# Redesigning an antibody Fv against a Hymenobacter DUF4296 protein

The target is a DUF4296 domain-containing protein from Hymenobacter: MKNRFVLLLFLLSGIVGACQKPEDVVPPRQLVPQNKMVSLLADIHILESRVDAAALPTDSARALFRQQQQQLFKRYDVTDSSFRQSYRYYAVHGKDLDDIYKTVVDTLSKREIRLGGHPE

The starting Fv, numbered sequentially along each chain: VH: QVQLQQSGPRLVRPSQTLSLTCAISGDSISSRGSLSSWIRQSPSRGLEWLGRTNLFYSRRDDYAVSVKSRITVNPDTSRNQFTLQLNSVTPEDTALYYCARELGYFLFWPSYILYWGQGTLVTVSS VL: QSALTQPASVSGSPGQSITISCTGTSSDVLRDDDVSWYQQHPDKAPKVLLYEVNVRASGVSSRFSGSKSGNTASLTISGLQAEDQADYHCSSYGKYAIIVFGGGTKLTVL

Folding the sequences together gives this model.
Amino acid sequence: MKNRFVLLLFLLSGIVGACQKPEDVVPPRQLVPQNKMVSLLADIHILESRVDAAALPTDSARALFRQQQQQLFKRYDVTDSSFRQSYRYYAVHGKDLDDIYKTVVDTLSKREIRLGGHPE
Amino acid sequence: QVQLQQSGPRLVRPSQTLSLTCAISGDSISSRGSLSSWIRQSPSRGLEWLGRTNLFYSRRDDYAVSVKSRITVNPDTSRNQFTLQLNSVTPEDTALYYCARELGYFLFWPSYILYWGQGTLVTVSS
Amino acid sequence: QSALTQPASVSGSPGQSITISCTGTSSDVLRDDDVSWYQQHPDKAPKVLLYEVNVRASGVSSRFSGSKSGNTASLTISGLQAEDQADYHCSSYGKYAIIVFGGGTKLTVL
Repeated sequence: MKNRFVLLLFLLSGIVGACQKPEDVVPPRQLVPQNKMVSLLADIHILESRVDAAALPTDSARALFRQQQQQLFKRYDVTDSSFRQSYRYYAVHGKDLDDIYKTVVDTLSKREIRLGGHPE
Repeated sequence: QVQLQQSGPRLVRPSQTLSLTCAISGDSISSRGSLSSWIRQSPSRGLEWLGRTNLFYSRRDDYAVSVKSRITVNPDTSRNQFTLQLNSVTPEDTALYYCARELGYFLFWPSYILYWGQGTLVTVSS
Repeated sequence: QSALTQPASVSGSPGQSITISCTGTSSDVLRDDDVSWYQQHPDKAPKVLLYEVNVRASGVSSRFSGSKSGNTASLTISGLQAEDQADYHCSSYGKYAIIVFGGGTKLTVL
């Protein structure tokens, strides 16, 4: 049984019941490949950080994030549904999600280094 | 498999602080995208969402306007628990209190309540 | 009172379909696809049926479906069964990232 990410994805996919088993989750038809998932998650977390740093009122921050996040999904050819199902799939196979986030952290570090030194 | 177990007093006197604890089993309080929240229910107001805490952006705790000046939701990651503190209670705070786990992928993405505790009826009376 | 209005009660016979509405009374609710529906049997905690308008929670029968048009969301229960008799609550995000509930609808199965 996997860590908090397995349970988080079950919650995000909507249902918690006594009968759920991690091994019963099959790959979704529109599985986002791990390498695309890494790039997408890295960009989303950068967006989170930028919106949070802008110190907007809550409703404005939420609207901006959602608008920009939807542009990211379009750019990656990913729907809300395919993203949620893929995240759930990787979290149920917990080592896979852990591996994805290890690479996300590495990707964020490389992007900051390449963008770093710019104080804006 | 996730279970929320509530504890705390069922009777609180006016002007005191109502404190309730919610213990999480089957998941970590620190799970990414999971939020810890409290809801209450009364015949006169129905379901009333009170507030949440966000472990990743602590300055972004959200509270309902009606209770914002009196409420705190505190995580305790070492015990995998979170608490409600509601100060200066009055009989109007008598209600069935639920702890809950909300799910949201990201800080600004709308969340929804997937897990509810069984509820604790709290009476505020002299 | 509530920014989300639900009918106080609805009823139906076994096998019928019924729909419960949830209408925003201000522009602060139902602005996104952030509608959830919760079922509450007597003396029990609520439990999630649907989230994000029409996504069924795990283990929830396909007899439960949801939709949204403008400022009105709907929960539809097809093939009504005796165990569907319960209170049903809608919710949406409101101003300041709070969750707002409707007043609830009591469903009676006759």

All structures and binding effects described here are computed, not measured.

## Trial 1: heavy R59G, L103I, Y105G and W109F

Of the replaced residues, only heavy Trp109 in CDR-H3 steadily touches the target, at Gln69 and Phe73. The set is predicted to be neutral, so the starting design remains the reference. In a different pose, heavy Phe109 keeps those partners and adds target Phe83 and Arg84, while heavy Ile103 meets target Val92. Additional contacts need not bring improvement.

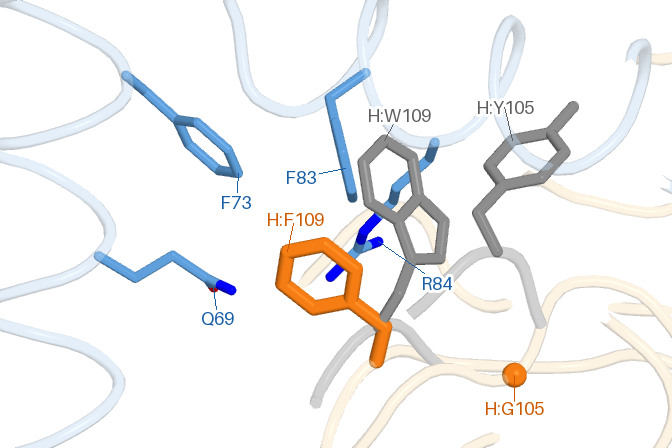
Heavy W109F and Y105G, with old side chains gray, new ones orange, and target Gln69, Phe73, Phe83 and Arg84 blue. Dashes in these pictures mark polar contacts in a single prediction; the text counts only contacts that most of the models share.

## Trial 2: light Y93K and A97G

In CDR-L3, light Tyr93 rests against target Arg62, and light Ala97 grazes the same region. The pair is predicted to weaken binding and is discarded. Neither new residue holds a contact. Lysine probably suits a neighboring arginine less well than an aromatic ring does, although the glycine may also contribute.

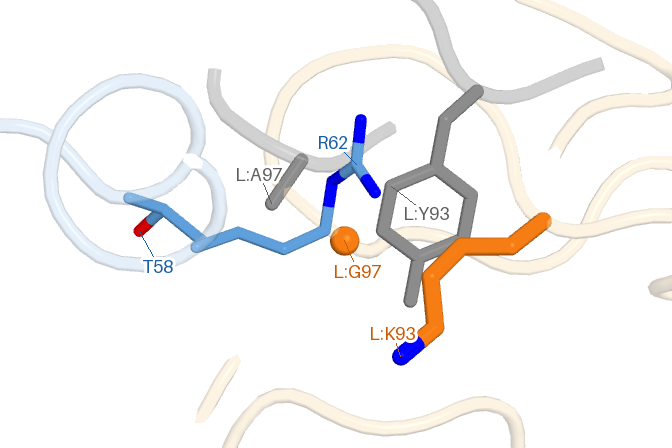
Light A97G and Y93K with target Thr58 and Arg62.

## Trial 3: heavy F108L and Y112F; light Y51K

Heavy Phe108 lies against target Val51, Ala61, Arg62 and Phe65; neither tyrosine has a steady partner. The variant is inferior by the score. Heavy Leu108 no longer reaches target Arg62, and light Lys51, in the framework, sits near target Arg88. Reduced packing and charge repulsion are both plausible causes.

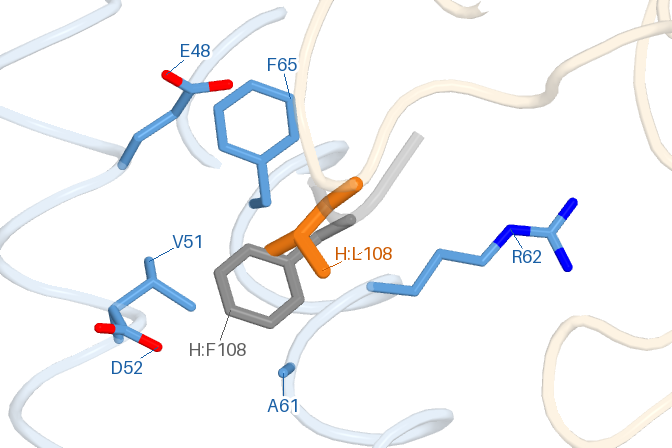
Heavy F108L with target Val51, Ala61, Arg62 and Phe65.

## Trial 4: heavy G33L and Y105R; light K95N

Heavy Gly33 and Tyr105 lack stable contacts, and light Lys95 only brushes target Asp59. The replacements are computed to be strongly unfavorable. The antibody cannot be placed reliably on the target, so contacts offer no explanation.

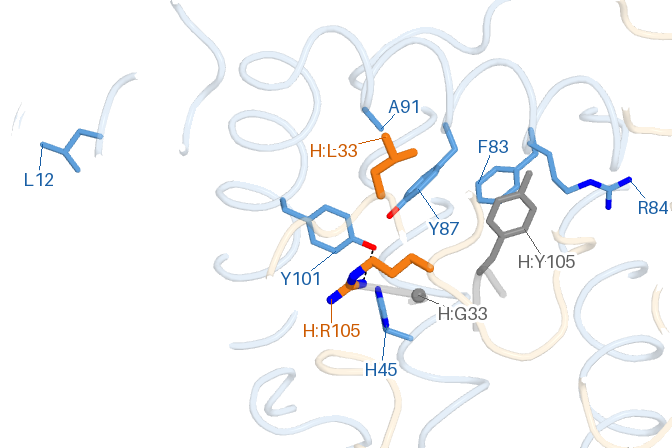
Heavy Y105R and G33L with target His45, Phe83, Arg84, Tyr87 and Tyr101.

## Trial 5: heavy P110H; light A57I

Neither heavy Pro110 in CDR-H3 nor light Ala57 in CDR-L2 steadily engages the target. Replacing them is predicted to impair binding. The new side chains make only glancing contacts. The shifted pose gains a salt bridge from light Arg31 to target Asp59 but loses the backbone hydrogen bond from light Tyr96 to that aspartate. Removing proline may also loosen the loop.

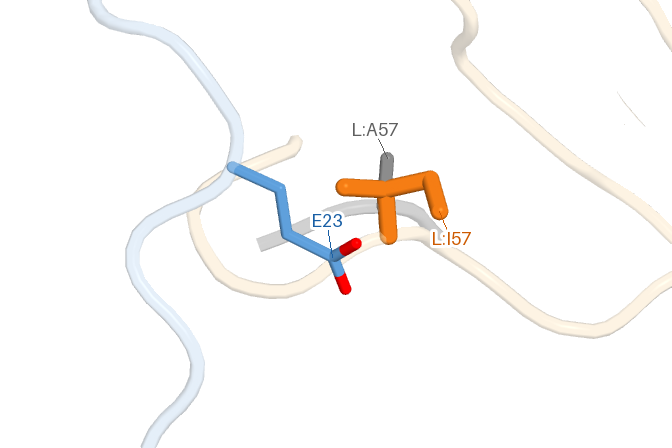
Light A57I with target Glu23.

## Trial 6: heavy D27M; light R31E, S58L and Y93E

Here only light Tyr93 has an established partner, target Arg62. The combination is predicted to be deleterious. Light Glu93 forms a salt bridge with that arginine and light Leu58 meets target Asp24, but light Tyr96 again loses its hydrogen bond. Together with trial 2, this suggests that light position 93 prefers a ring to either charge, though neither trial isolates it.

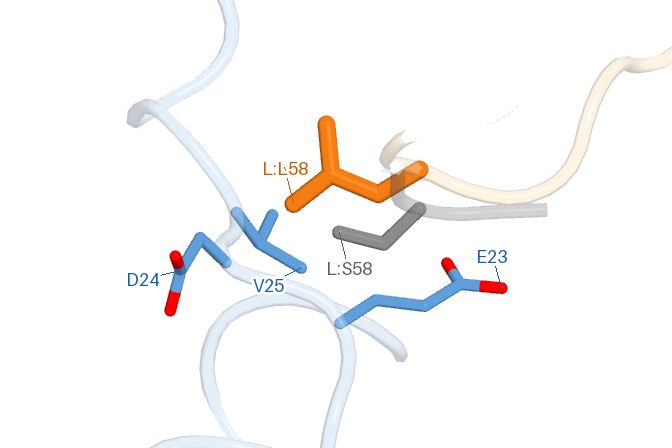
Light S58L with target Glu23, Asp24 and Val25.

## Trial 7: heavy R32K and Y112F; light Y51F

Heavy Arg32 in CDR-H1 leans on target Tyr101, while the replaced tyrosines make no lasting contact. By the score, the variant is level with the reference, which stays. Heavy Lys32 touches target Leu97 and Tyr101, and both new phenylalanines reach target Arg88. These conservative replacements preserve charge or aromatic character, which may explain the tolerance.

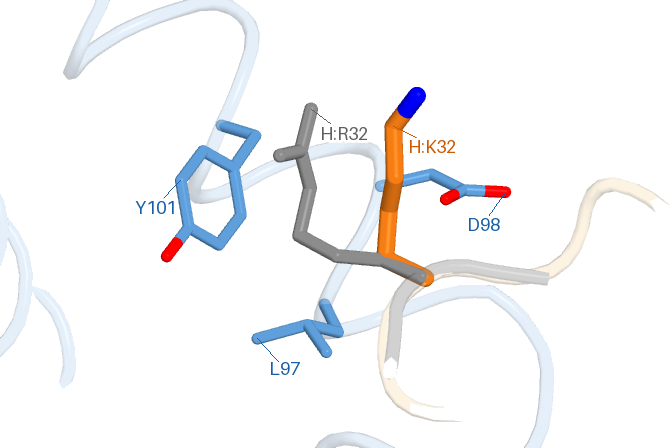
Heavy R32K with target Leu97, Asp98 and Tyr101.

## Trial 8: heavy Y57G, R60N, L103R and L114Y

In CDR-H2, heavy Tyr57 and Arg60 skim the surface around target Asp52; the leucines have no steady partners. Predicted binding is essentially unchanged, and the set is not retained. Heavy Arg103 forms a salt bridge with target Glu23, which heavy Tyr114 also touches. Losses may offset these gains, including the backbone hydrogen bond from heavy Leu107 to target Glu48.

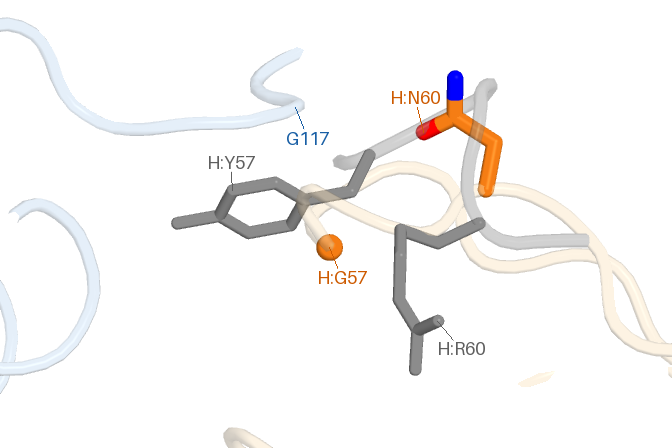
Heavy Y57G and R60N with target Gly117.

## Trial 9: heavy D27K; light D32G and Y51N

Light Asp32 grazes target Arg66, and the other two residues lack steady contacts. The computed effect is neutral, leaving the reference in place. Light Asn51 gains a hydrogen bond to target Arg88, while light Tyr96 loses its bond to target Asp59, perhaps an even exchange.

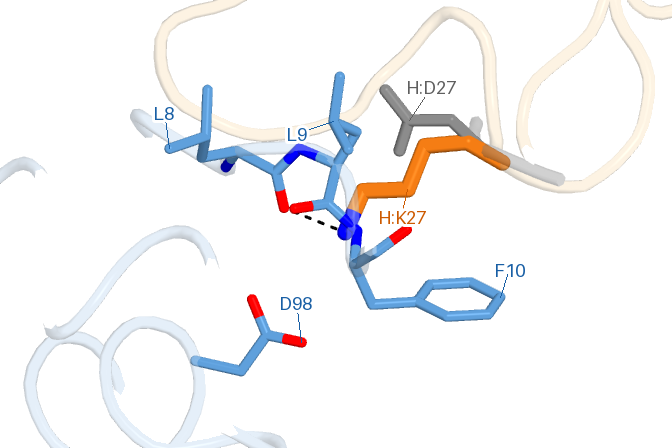
Heavy D27K with target Leu8, Leu9, Phe10 and Asp98.

## Trial 10: heavy L103W and L114I

Neither CDR-H3 leucine holds a target contact. Their replacement is predicted to strengthen binding greatly, and this variant becomes the reference. Heavy Trp103 covers target Gly17, Ala18, Cys19 and Tyr87, and heavy Ile114 meets target Gln20. Heavy Phe56 and Tyr57 also gain packing near the target's amino terminus. A broader buried surface probably helps, but the two replacements cannot be credited separately.

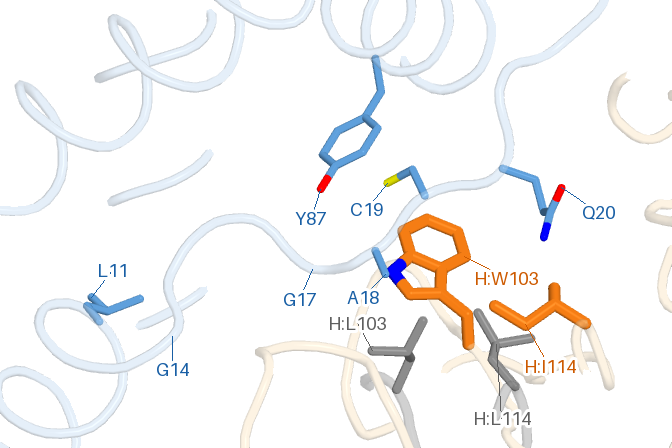
Heavy L103W and L114I with target Gly17, Ala18, Cys19, Gln20 and Tyr87.

## Trial 11: heavy W103F and W109E; light Y96G

Heavy Trp103 holds the patch just described. Heavy Trp109 now touches target Phe65, Phe73, Phe83 and Arg84 and hydrogen-bonds to target Gln69. Light Tyr96 rests on target Asp59 and bonds to it through the backbone. The variant is superior by the score and becomes the reference.

Heavy Glu109 retains the Phe65 contact and Gln69 bond and adds a salt bridge to target Arg84. Light Gly96 preserves the backbone bond, which requires no side chain. Because heavy Phe103 has no steady contact and the recently gained CDR-H2 packing disappears, the new charge pair is a likely, though unproven, source of the gain.

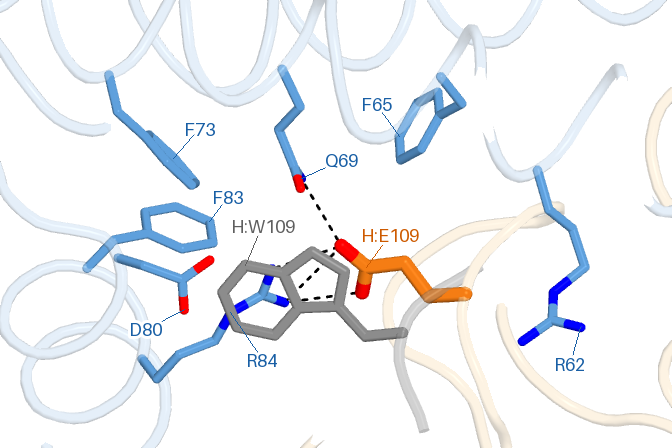
Heavy W109E with target Phe65, Gln69, Phe73, Phe83 and Arg84.

## Trial 12: heavy S31D and Y57F

Heavy Ser31 brushes target Arg4. Heavy Tyr57 contacts target Phe5, Ser49 and Asp52 and hydrogen-bonds to target Glu48. The pair is predicted to be neutral and is not carried forward. Heavy Phe57 still lies against target Glu48 and Ser49, suggesting that the hydroxyl is dispensable.

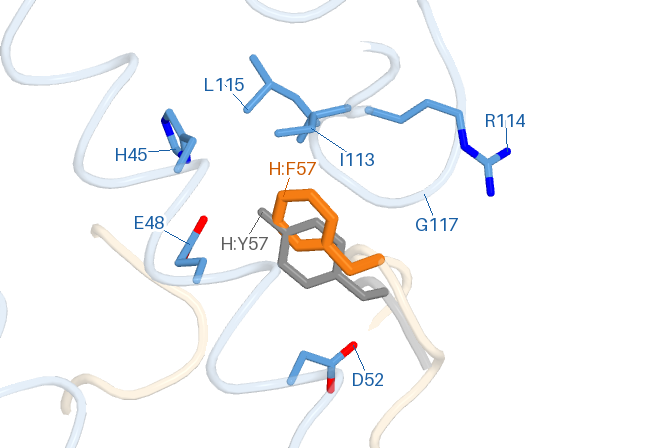
Heavy Y57F with target His45, Glu48 and Asp52.

## Trial 13: heavy S34T, F106N and Y115M

Heavy Phe106 nestles among target Leu41, Ile44, His45, Glu48, Phe65 and Phe83; the other two residues lack stable partners. These replacements are predicted to impair binding. Heavy Asn106 retains only target Glu48 and Phe65, and heavy Glu109 loses its hydrogen bond. A small polar amide probably fills this largely hydrophobic pocket poorly.

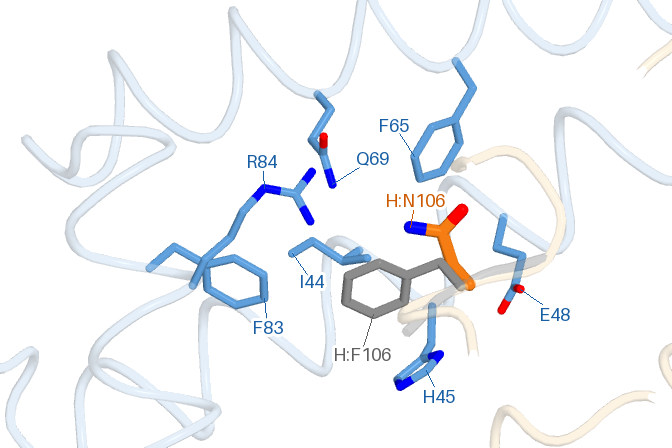
Heavy F106N with target Ile44, His45, Glu48, Phe65 and Phe83.

## Trial 14: heavy R60N, F103Y and E109W; light V55I

Heavy Arg60 and Glu109 form salt bridges with target Asp52 and Arg84, respectively. Light Val55 touches target Arg88, and heavy Phe103 has no steady partner. The variant is far inferior by the score. Both bridges disappear, as does another between light Glu52 and target Arg88. Heavy Trp109 lies against target Phe83 and Arg84, but this packing apparently cannot replace the lost charge pairs.

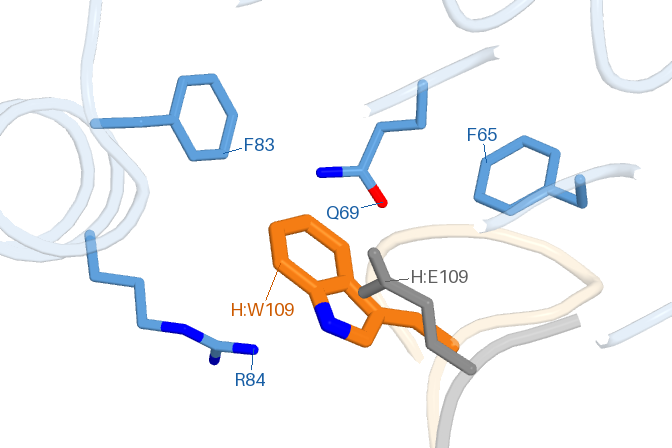
Heavy E109W with target Phe65, Gln69, Phe83 and Arg84.

## Trial 15: heavy F106Y and F108G; light R56H

Heavy Phe106 fills its pocket, heavy Phe108 covers the patch around target Val51 and Ala61, and light Arg56 makes a backbone hydrogen bond to target Gln20. The set is predicted to be severely deleterious. In a different pose, heavy Tyr106 touches only target Phe65, heavy Gly108 scarcely reaches the target, and light His56 disengages. Removing one ring and adding a hydroxyl to the other probably unseats the loop.

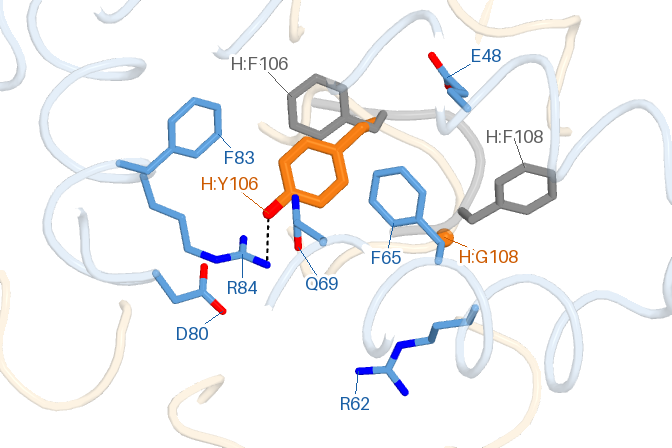
Heavy F106Y and F108G with target Glu48, Arg62, Phe65 and Phe83.

## Trial 16: heavy G104R and L107Q; light D34Y and K95R

Heavy Leu107 touches target Glu48 and Asp52, bonding to the former through its backbone. The other three residues make little or no contact. The replacements are predicted to improve binding, giving a new reference.

Heavy Gln107 keeps the backbone bond, but the new side chains contact little. The benefit may be indirect: in the shifted pose, heavy Pro110 meets target Arg62, light Asp32 forms a salt bridge with it, and light Tyr51 reaches target Arg88, although some CDR-H2 contacts are lost.

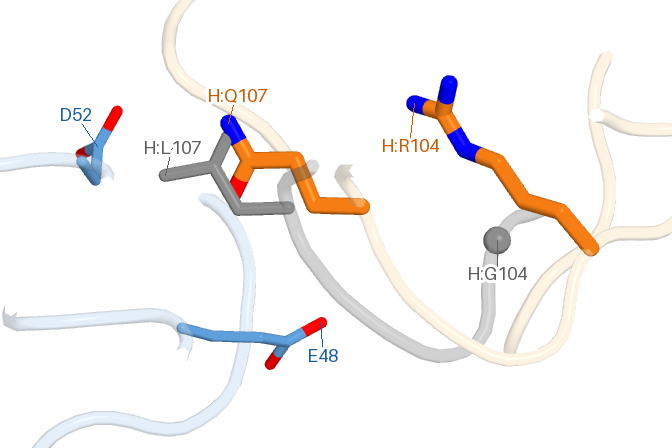
Heavy L107Q and G104R with target Glu48 and Asp52.

## Trial 17: heavy S31M, E109L and P110Y

Heavy Glu109 engages target Phe65, Gln69 and Arg84, heavy Pro110 rests on target Arg62, and heavy Ser31 has no steady partner. The change is computed to be highly unfavorable. Heavy Leu109 and Tyr110 preserve the packing, but leucine can form neither the hydrogen bond nor the salt bridge. Light Glu52 and Val55 also release target Arg88. As in trial 14, lost polar interactions are the likely cause.

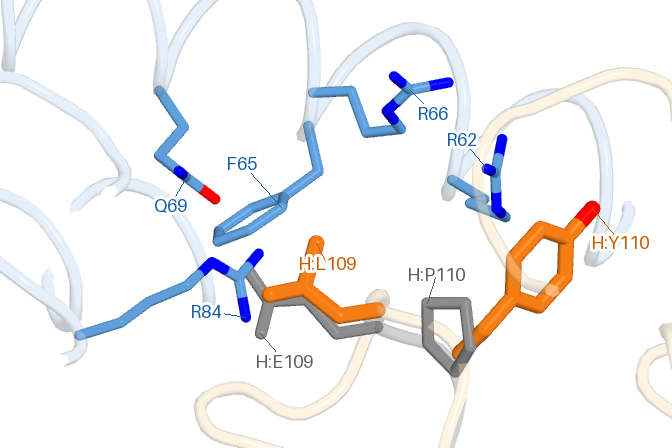
Heavy E109L and P110Y with target Arg62, Phe65, Gln69 and Arg84.

## The final design and the target's preferences

The best design comes from trial 16 and is far superior to the start by the score, with a confidently predicted interface. It carries heavy L103F, G104R, L107Q, W109E and L114I, with light D34Y, K95R and Y96G.

Its sequence: VH: QVQLQQSGPRLVRPSQTLSLTCAISGDSISSRGSLSSWIRQSPSRGLEWLGRTNLFYSRRDDYAVSVKSRITVNPDTSRNQFTLQLNSVTPEDTALYYCAREFRYFQFEPSYIIYWGQGTLVTVSS VL: QSALTQPASVSGSPGQSITISCTGTSSDVLRDDYVSWYQQHPDKAPKVLLYEVNVRASGVSSRFSGSKSGNTASLTISGLQAEDQADYHCSSYGRGAIIVFGGGTKLTVL

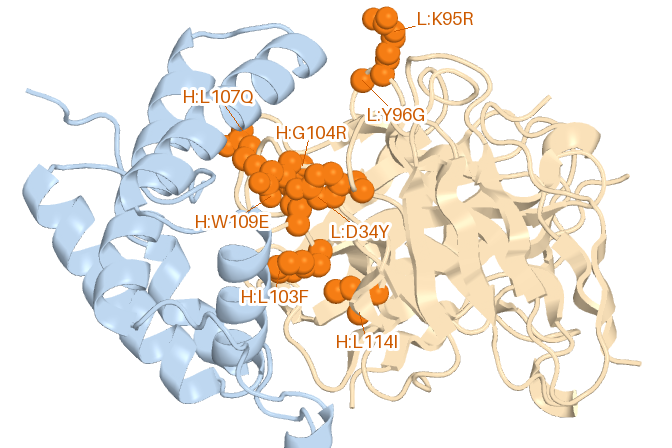
The final complex, with the target pale blue, the binder pale orange and side chains that differ from the start as orange spheres.

The predictions favor a CDR-H3 that sets two phenylalanines against the target's helices: heavy Phe106 in the pocket lined by target Leu41, Ile44 and Phe83, and heavy Phe108 over target Val51, Ala61 and Phe65. Beside them, they favor an acidic side chain at heavy 109, where glutamate reaches target Gln69 and Arg84.

Around this core, the favored light chain complements target arginines, offering Tyr93 and Asp32 to target Arg62, and Tyr51, Glu52 and Val55 to target Arg88. Heavy 107 and light 96 bond through their backbones and appear to allow different side chains.

The predictions discourage smaller or more polar residues at heavy 106 and 108, hydrophobic replacements for heavy Glu109, either charge at light 93, and lysine at light 51 beside target Arg88. Because every trial combines replacements, these preferences remain inferences.